How does an antibody grip a surface where exposed hydrophobic side chains lie among charged ones? Covering the former is generally favorable, but burying a charge without a partner is costly. This site on an Rrf2 family transcriptional regulator from Carboxylicivirga poses that problem, mixing alanine, valine and aromatic residues with lysine, arginine and acids.

The target sequence: MFPKKVHYGLRFLLTLSGVAEGSHLGVAEIAERENISVKFLEAIAVALRKNGLVDVRRGAGGGYSLSKSLKEITLFDVVLVLDEKIDKEIGTEGSNTERAVGRFLLSVRNDYGRLLRRTNLEKLRNYYADENERIMYYI

The starting antibody Fv: VH: QVQLVQSGAEVKKPGASVKVSCKAFGYTFTDDVMHWVRQAPGQGLEWVGWIIIEIDNTNYAQKFQGRVTMTRDTSISTAYMELSRLRSDDTAVYYCARGIGVDGDYIGMAYWGQGTMVTVSS VL: DIQMTQSPSSVSASVGDRVTIACRASQSVNDFLNWYQQRPGKAPQLLIYAASSLQSGVPSRFSGSGSGTDFTLTINSLQPEDFATYYCQQDKRAPETFGGGTKLEIK

Structure prediction before any mutation:
Amino acid sequence: MFPKKVHYGLRFLLTLSGVAEGSHLGVAEIAERENISVKFLEAIAVALRKNGLVDVRRGAGGGYSLSKSLKEITLFDVVLVLDEKIDKEIGTEGSNTERAVGRFLLSVRNDYGRLLRRTNLEKLRNYYADENERIMYYI
Amino acid sequence: QVQLVQSGAEVKKPGASVKVSCKAFGYTFTDDVMHWVRQAPGQGLEWVGWIIIEIDNTNYAQKFQGRVTMTRDTSISTAYMELSRLRSDDTAVYYCARGIGVDGDYIGMAYWGQGTMVTVSS
Amino acid sequence: DIQMTQSPSSVSASVGDRVTIACRASQSVNDFLNWYQQRPGKAPQLLIYAASSLQSGVPSRFSGSGSGTDFTLTINSLQPEDFATYYCQQDKRAPETFGGGTKLEIK
Repeated sequence: MFPKKVHYGLRFLLTLSGVAEGSHLGVAEIAERENISVKFLEAIAVALRKNGLVDVRRGAGGGYSLSKSLKEITLFDVVLVLDEKIDKEIGTEGSNTERAVGRFLLSVRNDYGRLLRRTNLEKLRNYYADENERIMYYI
Repeated sequence: QVQLVQSGAEVKKPGASVKVSCKAFGYTFTDDVMHWVRQAPGQGLEWVGWIIIEIDNTNYAQKFQGRVTMTRDTSISTAYMELSRLRSDDTAVYYCARGIGVDGDYIGMAYWGQGTMVTVSS
Repeated sequence: DIQMTQSPSSVSASVGDRVTIACRASQSVNDFLNWYQQRPGKAPQLLIYAASSLQSGVPSRFSGSGSGTDFTLTINSLQPEDFATYYCQQDKRAPETFGGGTKLEIK
């Protein structure tokens, strides 16, 4: 359902949320930590930056940081940037059957969009916190 | 040496579609972003959109959303821009341009194709 | 969208003159501001990136300054090949908008 670039984008954003305010992380460091191709993650970071989800700082000590808190980023925000299929045109013109099918499919996509907009990435942080708690229990 | 070579001029009627190609030479095609920029006769530059080659990710200016599709074929190092439902105000020279840089070291659109004139006559 | 406003829209000058072109962004673009030169009938060429960094091969008579919302391109000691149209462009956020251009004409 969700493409690899959405999955890696969420891991990128989650990783950035763990740094101190005012700090930045380079893509190479995140890629090594998450076992993601540096080149692939760099491309994802560009998409997220140009769409306002992360900021970048040039030069030494530079890298990426969140532009806003995970509470302010919805799953829709991430999917819209990284999964172009969510924004693909659904035809609502033509014969009566074509218009009916188009409106029906658009209604379903709007429902899906509402679900994604209700889901902010603080929920992702909560899952991460739960997984860290489980790991500590087993150690 | 970096070079972007675009397909030839096109004349189209309103309502038709056009697909412009941009073949890249002299660099690793998947390293960078390919921008598309147009210029109507006597007018300024207008950003149409981009494709991030490595991840096949696109972003389009609002006025083109729903009418433009940007694609690439990495096996032949070629980017494409297709514009549908053409109208007379789409008459312009269309440029591909390579954006260079990763992390914080972006260097604008450093390399440009020669441009492709698209004429939409009514 | 971030709007980019250039002034003046045109300027007449002589070889050897010093010319200044202004660019203003509707919101901060930090230093993500580029300058392009376009000669008649040619594709644009990058002159300056990151507000003030000269692109490789660009003569030192070109300089850029500014940050945030207000930026300036300066051309010292104009040469005959400098008569062209100049565009600013922000690359902080998509859409990566251009200014309206400044046409530099020979007096």

All structures and binding outcomes here are computed predictions, not laboratory measurements. Numbering is sequential along each chain. Antibody residues are marked heavy or light, and all others belong to the target. Each round mutates the parent sequence, meaning the best design so far.

## Round 1: light 96

Does light p.Glu96Thr strengthen binding to the target? No, predicted binding gets far weaker, and the mutation is dropped.

Light Glu96, in CDR-L3, forms a salt bridge with target Lys50. With the shorter, neutral threonine, the antibody cannot be placed reliably on the target, which suggests that this lysine needs an acidic partner.

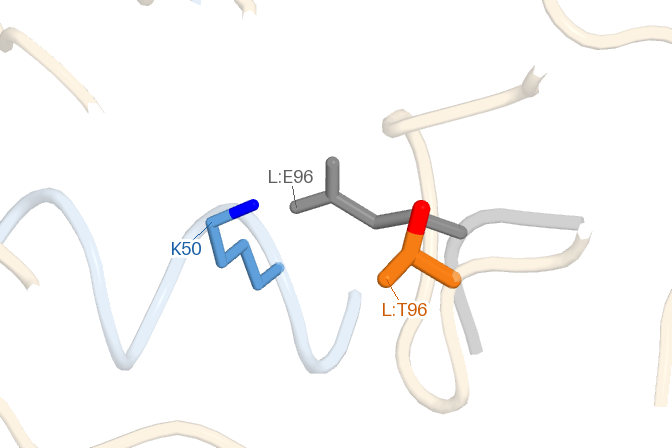
Light p.Glu96Thr near target Lys50, with the old side chain gray, the new one orange and the target blue. Throughout, dashed lines are the polar contacts of just the one model drawn; the text follows the consensus of the predictions, so the two can differ.

## Round 2: heavy 101

Does heavy p.Gly101Phe make the antibody bind better? Yes, predicted binding goes up, and this becomes the parent sequence.

The CDR-H3 glycine has no consistent contact, whereas phenylalanine rests against target Val46. Heavy Asp105 also gains a salt bridge to Arg58, while heavy Asp31 loses its bridge to Lys39. A large side chain plausibly fills unused space.

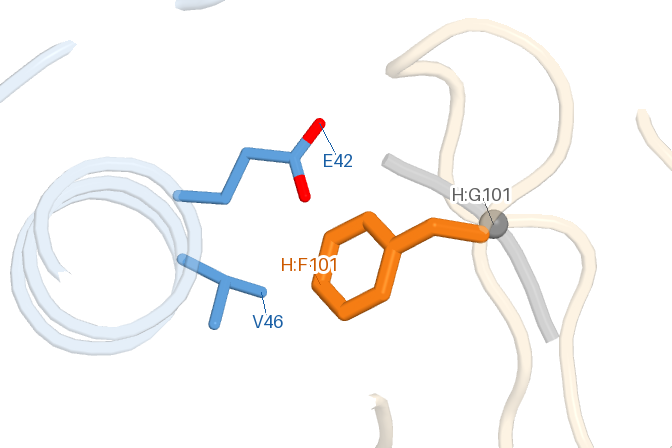
Heavy p.Gly101Phe with target Glu42 and Val46.

## Round 3: light 91

True or false: with light p.Asp91Lys, the antibody no longer binds as well as the parent sequence? True, it is predicted to bind far less well and is set aside.

Light Asp91 makes a backbone hydrogen bond to target Arg49, and the mutant has no trustworthy bound structure. A positive charge facing Arg49 and Lys50 may be repelled.

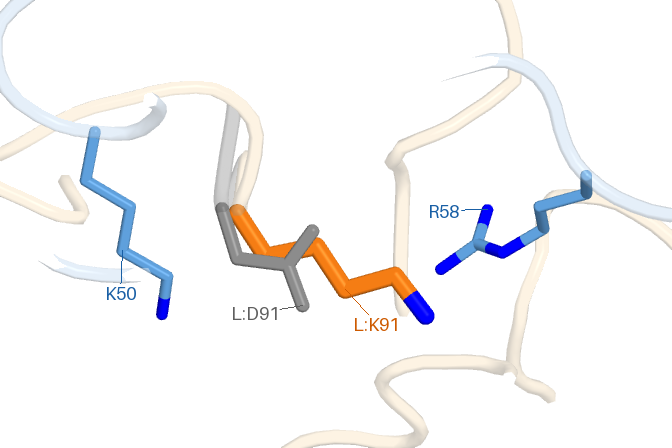
Light p.Asp91Lys, laid onto the parent sequence's pose, with target Lys50 and Arg58.

## Round 4: heavy 52

Is heavy p.Ile52Ser a gain, a loss or a wash? A predicted loss, so isoleucine stays.

This CDR-H2 isoleucine covers Ala43 and Ala47 on a target helix, while serine only grazes Ala43. Alanines project so little that the antibody probably has to supply the nonpolar bulk.

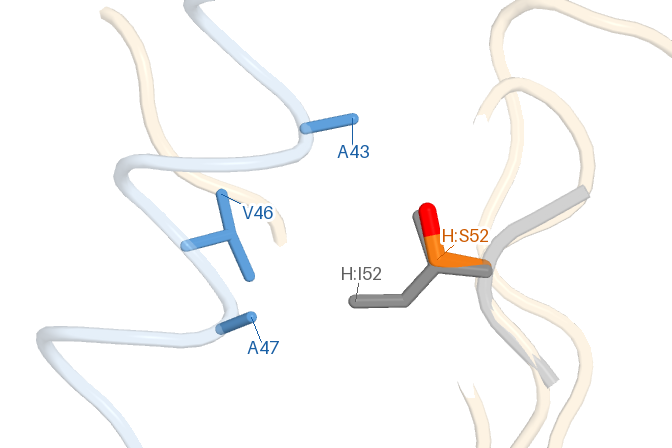
Heavy p.Ile52Ser with target Ala43, Val46 and Ala47.

## Round 5: heavy 105 and CDR-L3

Does heavy p.Asp105Leu with light p.Lys92Asn, p.Arg93Ser and p.Glu96Asp strengthen binding? No, predicted binding stays about the same, and none is kept.

Heavy Leu105 gives up the Arg58 salt bridge and lies against Val56, Arg58 and Tyr64. Light Asn92 gains a backbone hydrogen bond to Arg49, and light Asp96 still pairs with Lys50. Light Ser93 loses the arginine's hold on Arg49, Gly52 and Asp55. Gains and losses may cancel.

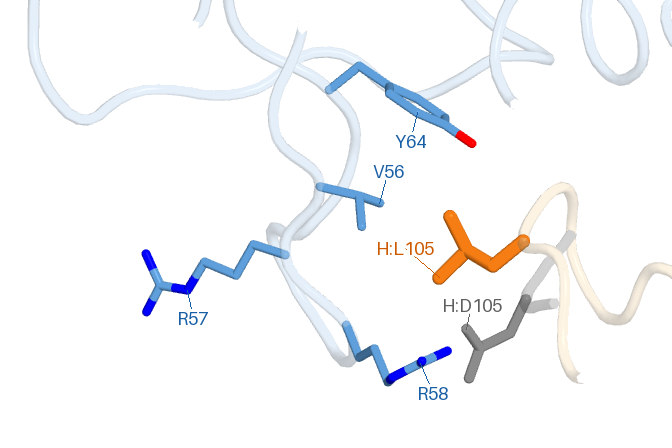
Heavy p.Asp105Leu with target Val56, Arg57, Arg58 and Tyr64.

## Round 6: CDR-H2 and the light chain

Do heavy p.Ile55Leu and p.Asp56Leu with light p.Phe32Leu and p.Asp91Gly improve binding? No, predicted binding is far worse, and all are discarded.

In the parent sequence, both heavy residues make backbone hydrogen bonds to Lys5, and heavy Ile55 nestles against Phe40, Ala43 and Ile44. Light Phe32 touches Arg49, Val56 and Arg58, and light Asp91 bonds to Arg49. The mutant's placement is too uncertain to show which change matters.

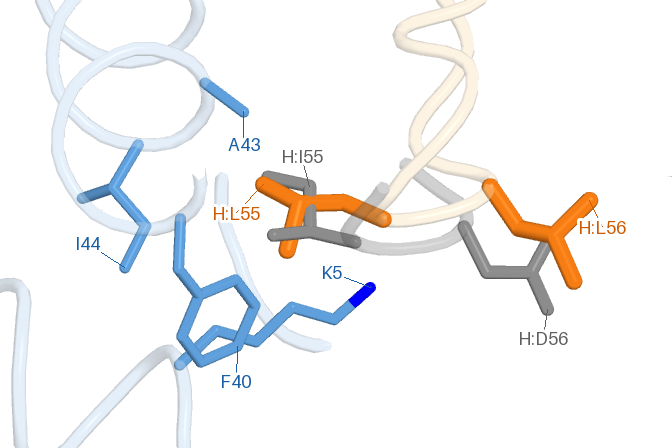
Heavy p.Ile55Leu and p.Asp56Leu with target Lys5, Phe40, Ala43 and Ile44.

## Round 7: heavy 101 and light 92

True or false: heavy p.Phe101Gly with light p.Lys92Phe falls short of the parent sequence? True, modelled binding weakens, so neither carries forward.

Glycine leaves only a faint contact with Val46. Light Phe92 makes a backbone hydrogen bond to Arg49, which the lysine only brushed. Undoing round 2 is the likely cost, though the light mutation's own effect is unknown.

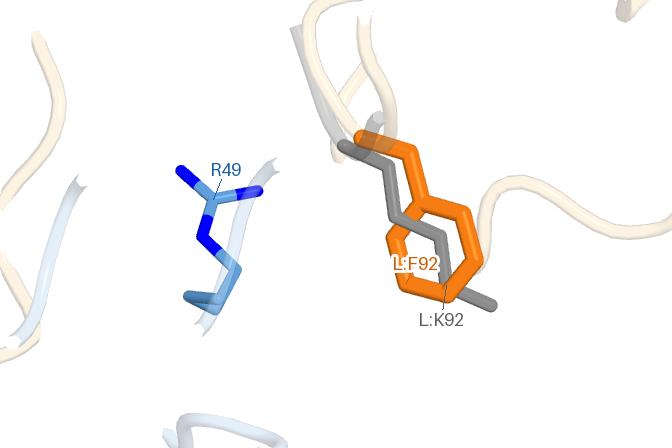
Light p.Lys92Phe with target Arg49.

## Round 8: heavy 52

What about heavy p.Ile52Asn: gain, loss or wash? A predicted loss, and the parent sequence stands.

Asparagine still touches Ala43 and hydrogen-bonds to its backbone, but lets go of Ala47. The heavy Asp105 salt bridge to Arg58 also disappears. Together with serine's result, this suggests that nonpolar coverage is worth more here than a hydrogen bond.

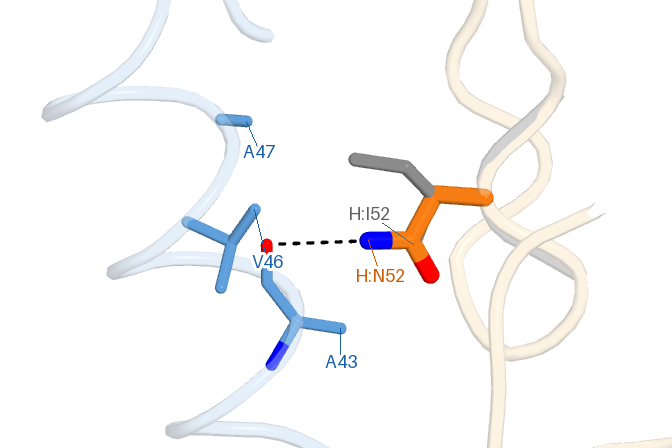
Heavy p.Ile52Asn with target Ala43, Val46 and Ala47.

## Round 9: heavy 54 and 105

Do heavy p.Glu54Met and p.Asp105Leu strengthen binding? Yes, predicted binding strengthens, and both join the parent sequence.

Heavy Glu54 lies against Phe40 alone, whereas methionine also reaches Lys39 and Ala43. Heavy Leu105 forfeits the Arg58 salt bridge but stays against that residue and adds Tyr64. Nonpolar side chains are probably cheaper to bury here than acids, though the credit cannot be divided between them.

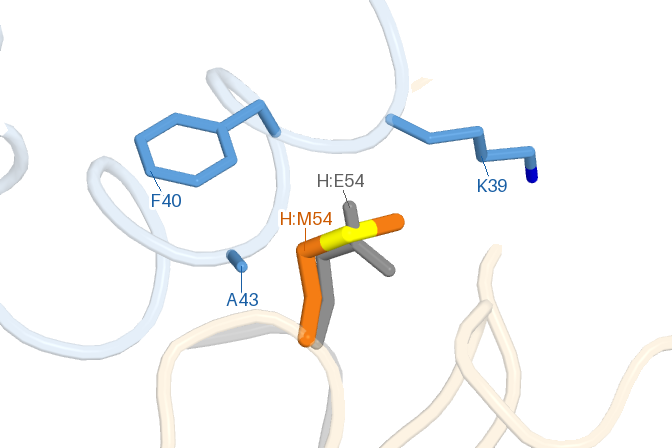
Heavy p.Glu54Met with target Lys39, Phe40 and Ala43.

## Round 10: heavy 105

Does heavy p.Leu105Gly make the antibody bind better? No, it is predicted to bind worse, so leucine remains.

Leucine's packing against Arg58 and Tyr64 gives way to glancing contacts with Val56 and Arg58. Its value therefore seems to go beyond lacking a charge: it covers surface, and may also hold the loop steadier than glycine.

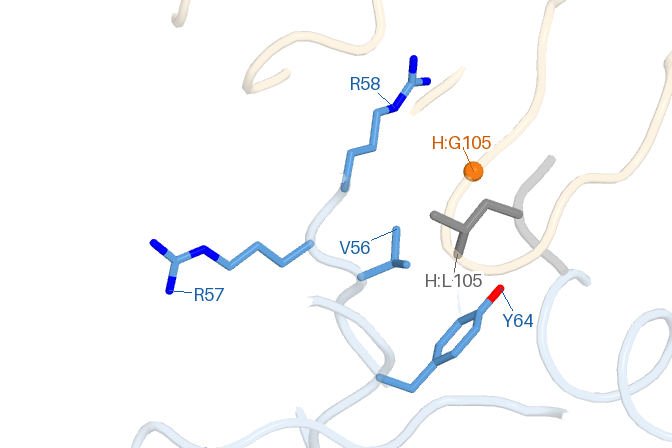
Heavy p.Leu105Gly with target Val56, Arg57, Arg58 and Tyr64.

## Round 11: heavy 101

True or false: with heavy p.Phe101Arg, the antibody no longer binds as well? False, it is predicted to bind about as well, though the parent sequence keeps phenylalanine.

The ring here touches Glu42 and Val46, while arginine instead forms a salt bridge with Glu42. Apparently a large side chain can serve through either packing or charge pairing.

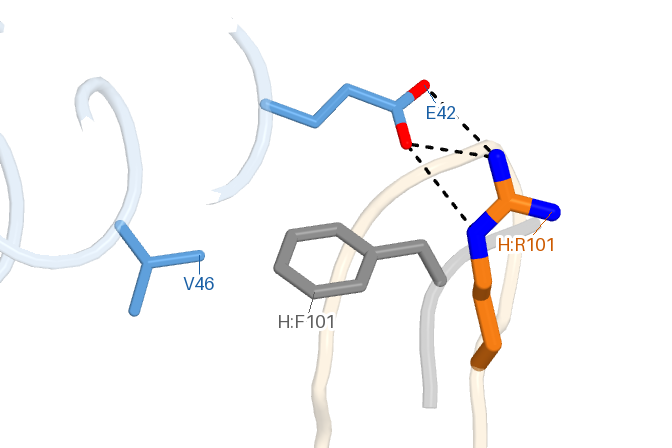
Heavy p.Phe101Arg with target Glu42 and Val46.

## Round 12: light 32

Is light p.Phe32Thr a gain, a loss or a wash? A computed loss, and it is dropped.

This CDR-L1 ring spans Arg49, Val56 and Arg58, whereas threonine just skims Arg49 and Val56. A new salt bridge from light Asp91 to Arg49 does not make up the difference. A broad aromatic face likely suits these arginines, with their long stems and flat tips.

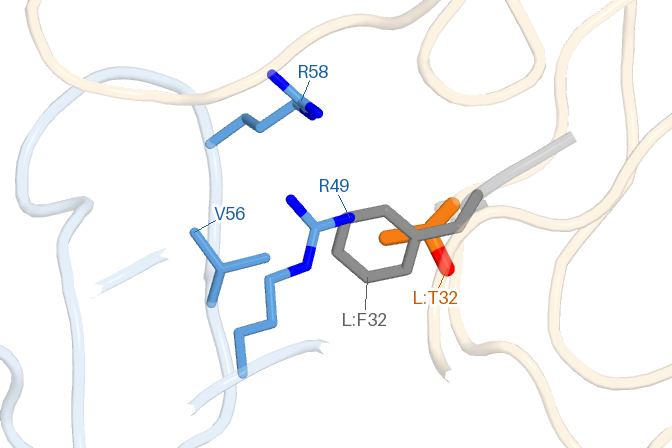
Light p.Phe32Thr with target Arg49, Val56 and Arg58.

## Round 13: heavy 104 and light 92

Do heavy p.Gly104Leu and light p.Lys92Gln strengthen binding? No, predicted binding is about unchanged, and neither is adopted.

Where glycine hardly meets the target, heavy Leu104 lies against Gly62, Gly63 and Tyr64. Light Gln92, like the lysine, hydrogen-bonds to Arg49. However, heavy Leu105 loses its packing with Arg58 and heavy Asn57 its bond to Glu84, which may offset the gains.

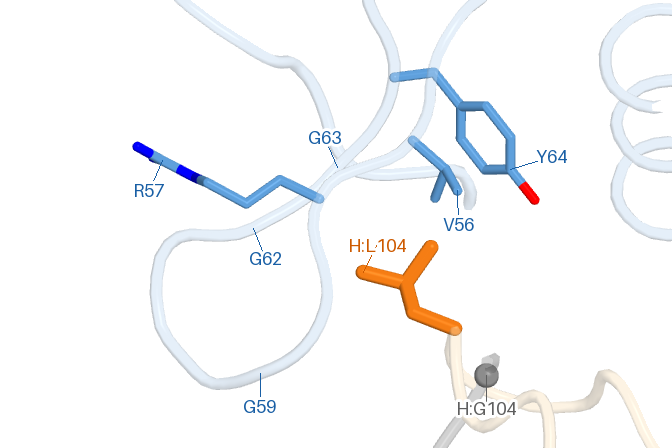
Heavy p.Gly104Leu, with the old antibody laid onto the new pose, near target Gly62, Gly63 and Tyr64.

## Round 14: heavy 59

Does heavy p.Asn59Tyr improve binding? No, modelled binding stays about the same, and asparagine is retained.

The CDR-H2 asparagine hydrogen-bonds to target Asn51, and tyrosine leans against it instead. The two kinds of contact appear roughly interchangeable here.

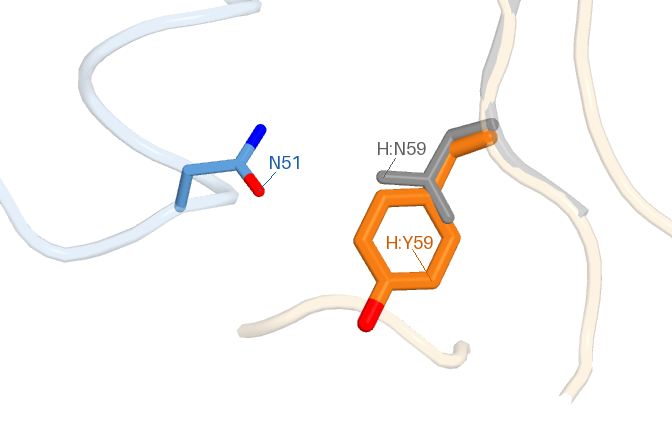
Heavy p.Asn59Tyr with target Asn51.

## Round 15: heavy 31 and CDR-H3

True or false: heavy p.Asp31Ser, p.Gly99Asp, p.Ile100Leu and p.Ile107Glu together weaken binding? False, predicted binding improves, and all enter the parent sequence.

Heavy Asp99 forms a salt bridge with Lys50 and heavy Glu107 with Arg58, from positions that had little or no contact. Heavy Ser31 largely releases Lys39, and heavy position 100 has no consistent contact before or after. The new charge pairs are the plausible cause, but neither is tested alone.

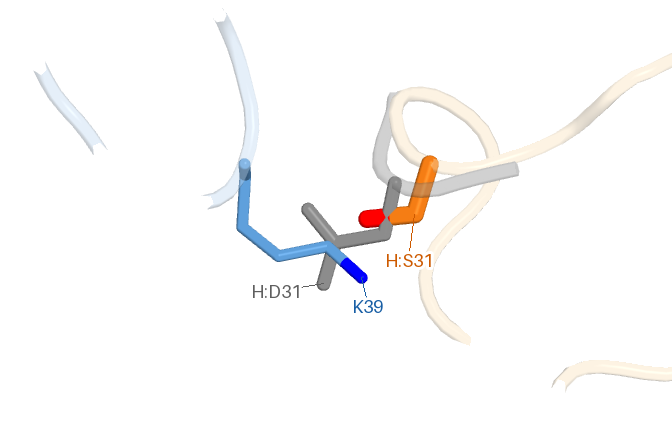
Heavy p.Asp31Ser with target Lys39.

## Round 16: CDR-H3 and light 32

Take heavy p.Phe101Gly, p.Leu105Asp and p.Glu107Gly with light p.Phe32Asn: gain, loss or wash? A large predicted loss, so none is kept.

Heavy Gly101 loses the Glu42 contact and heavy Gly107 the Arg58 salt bridge. Heavy Asp105 and light Asn32 no longer pack against Val56 and Arg58, although the aspartate bonds to the Gly59 backbone. Stripping Arg58 of partners probably contributes.

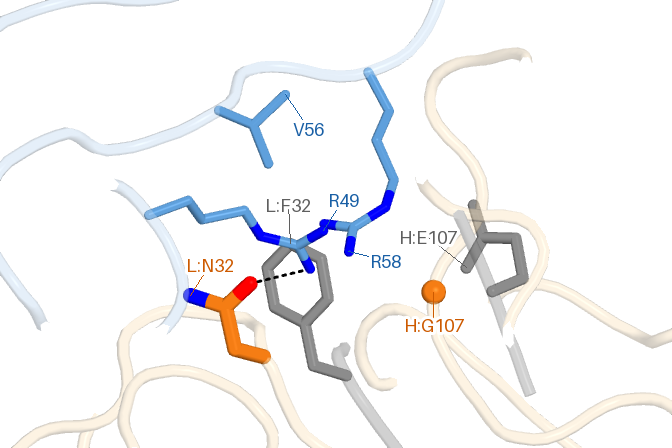
Light p.Phe32Asn and heavy p.Glu107Gly with target Arg49, Val56 and Arg58.

## Round 17: heavy 54 and light 93

Do heavy p.Met54Glu and light p.Arg93Ser strengthen binding? No, predicted binding gets far weaker, and the parent sequence stands.

Glutamate touches Lys39, Phe40 and Ala43 as methionine does, but brings a charge. Light Ser93 loses the Asp55 salt bridge, the Gly52 contact and the bond to Arg49's backbone. Both residues are present in round 5's neutral variant, so context may matter, and contacts alone do not explain so large a drop.

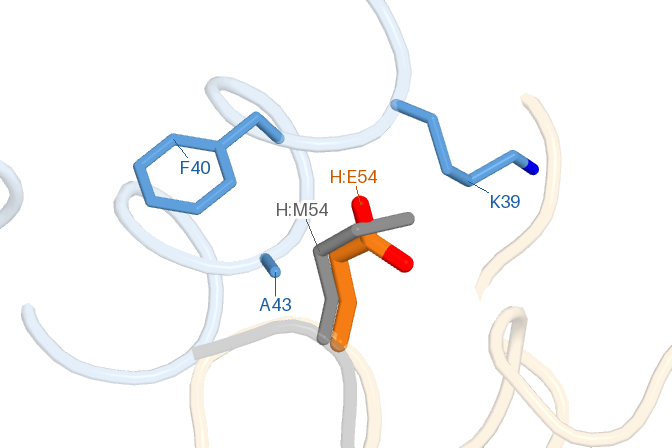
Heavy p.Met54Glu with target Lys39, Phe40 and Ala43.

## What the predictions favor

The best design comes from round 15 and is predicted to bind far better than the start, with a confidently modelled interface. It carries heavy p.Asp31Ser, p.Glu54Met, p.Gly99Asp, p.Ile100Leu, p.Gly101Phe, p.Asp105Leu and p.Ile107Glu, and its light chain is unchanged.

Its sequence: VH: QVQLVQSGAEVKKPGASVKVSCKAFGYTFTSDVMHWVRQAPGQGLEWVGWIIIMIDNTNYAQKFQGRVTMTRDTSISTAYMELSRLRSDDTAVYYCARDLFVDGLYEGMAYWGQGTMVTVSS VL: DIQMTQSPSSVSASVGDRVTIACRASQSVNDFLNWYQQRPGKAPQLLIYAASSLQSGVPSRFSGSGSGTDFTLTINSLQPEDFATYYCQQDKRAPETFGGGTKLEIK

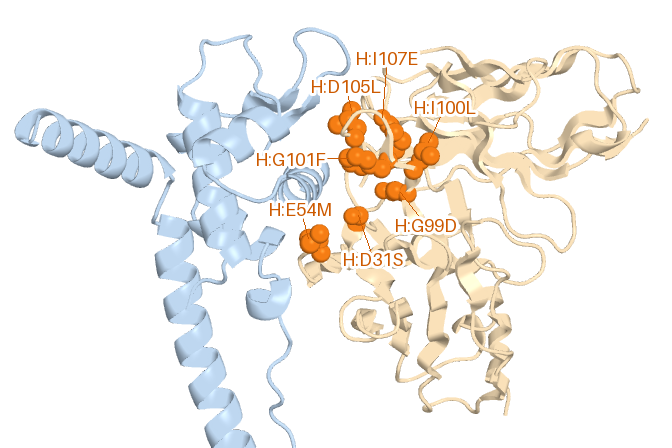
The final complex, with the target pale blue, the antibody pale orange and side chains that differ from the start as orange spheres.

Against target Phe40, Ala43, Ile44 and Ala47, the predictions favor nonpolar side chains at heavy 52, 54 and 55, with the clearest evidence for heavy Ile52. Near Glu42 and Val46, they favor a large residue at heavy 101, either phenylalanine or arginine. Over Val56 and Arg58, they favor an aromatic ring at light 32 and leucine at heavy 105.

Around this packing, the favored design pairs the target's charges: acids at light 96 and heavy 99 for Lys50, acids at heavy 107 and light 31 for Arg58, and light Arg93 for Asp55. Of these positions, only light 96 is tested alone.

The predictions argue against small polar residues at heavy 52 or light 32, glycine at heavy 101 or 105, losing the acid at light 96, and placing lysine at light 91, where the target is already positive.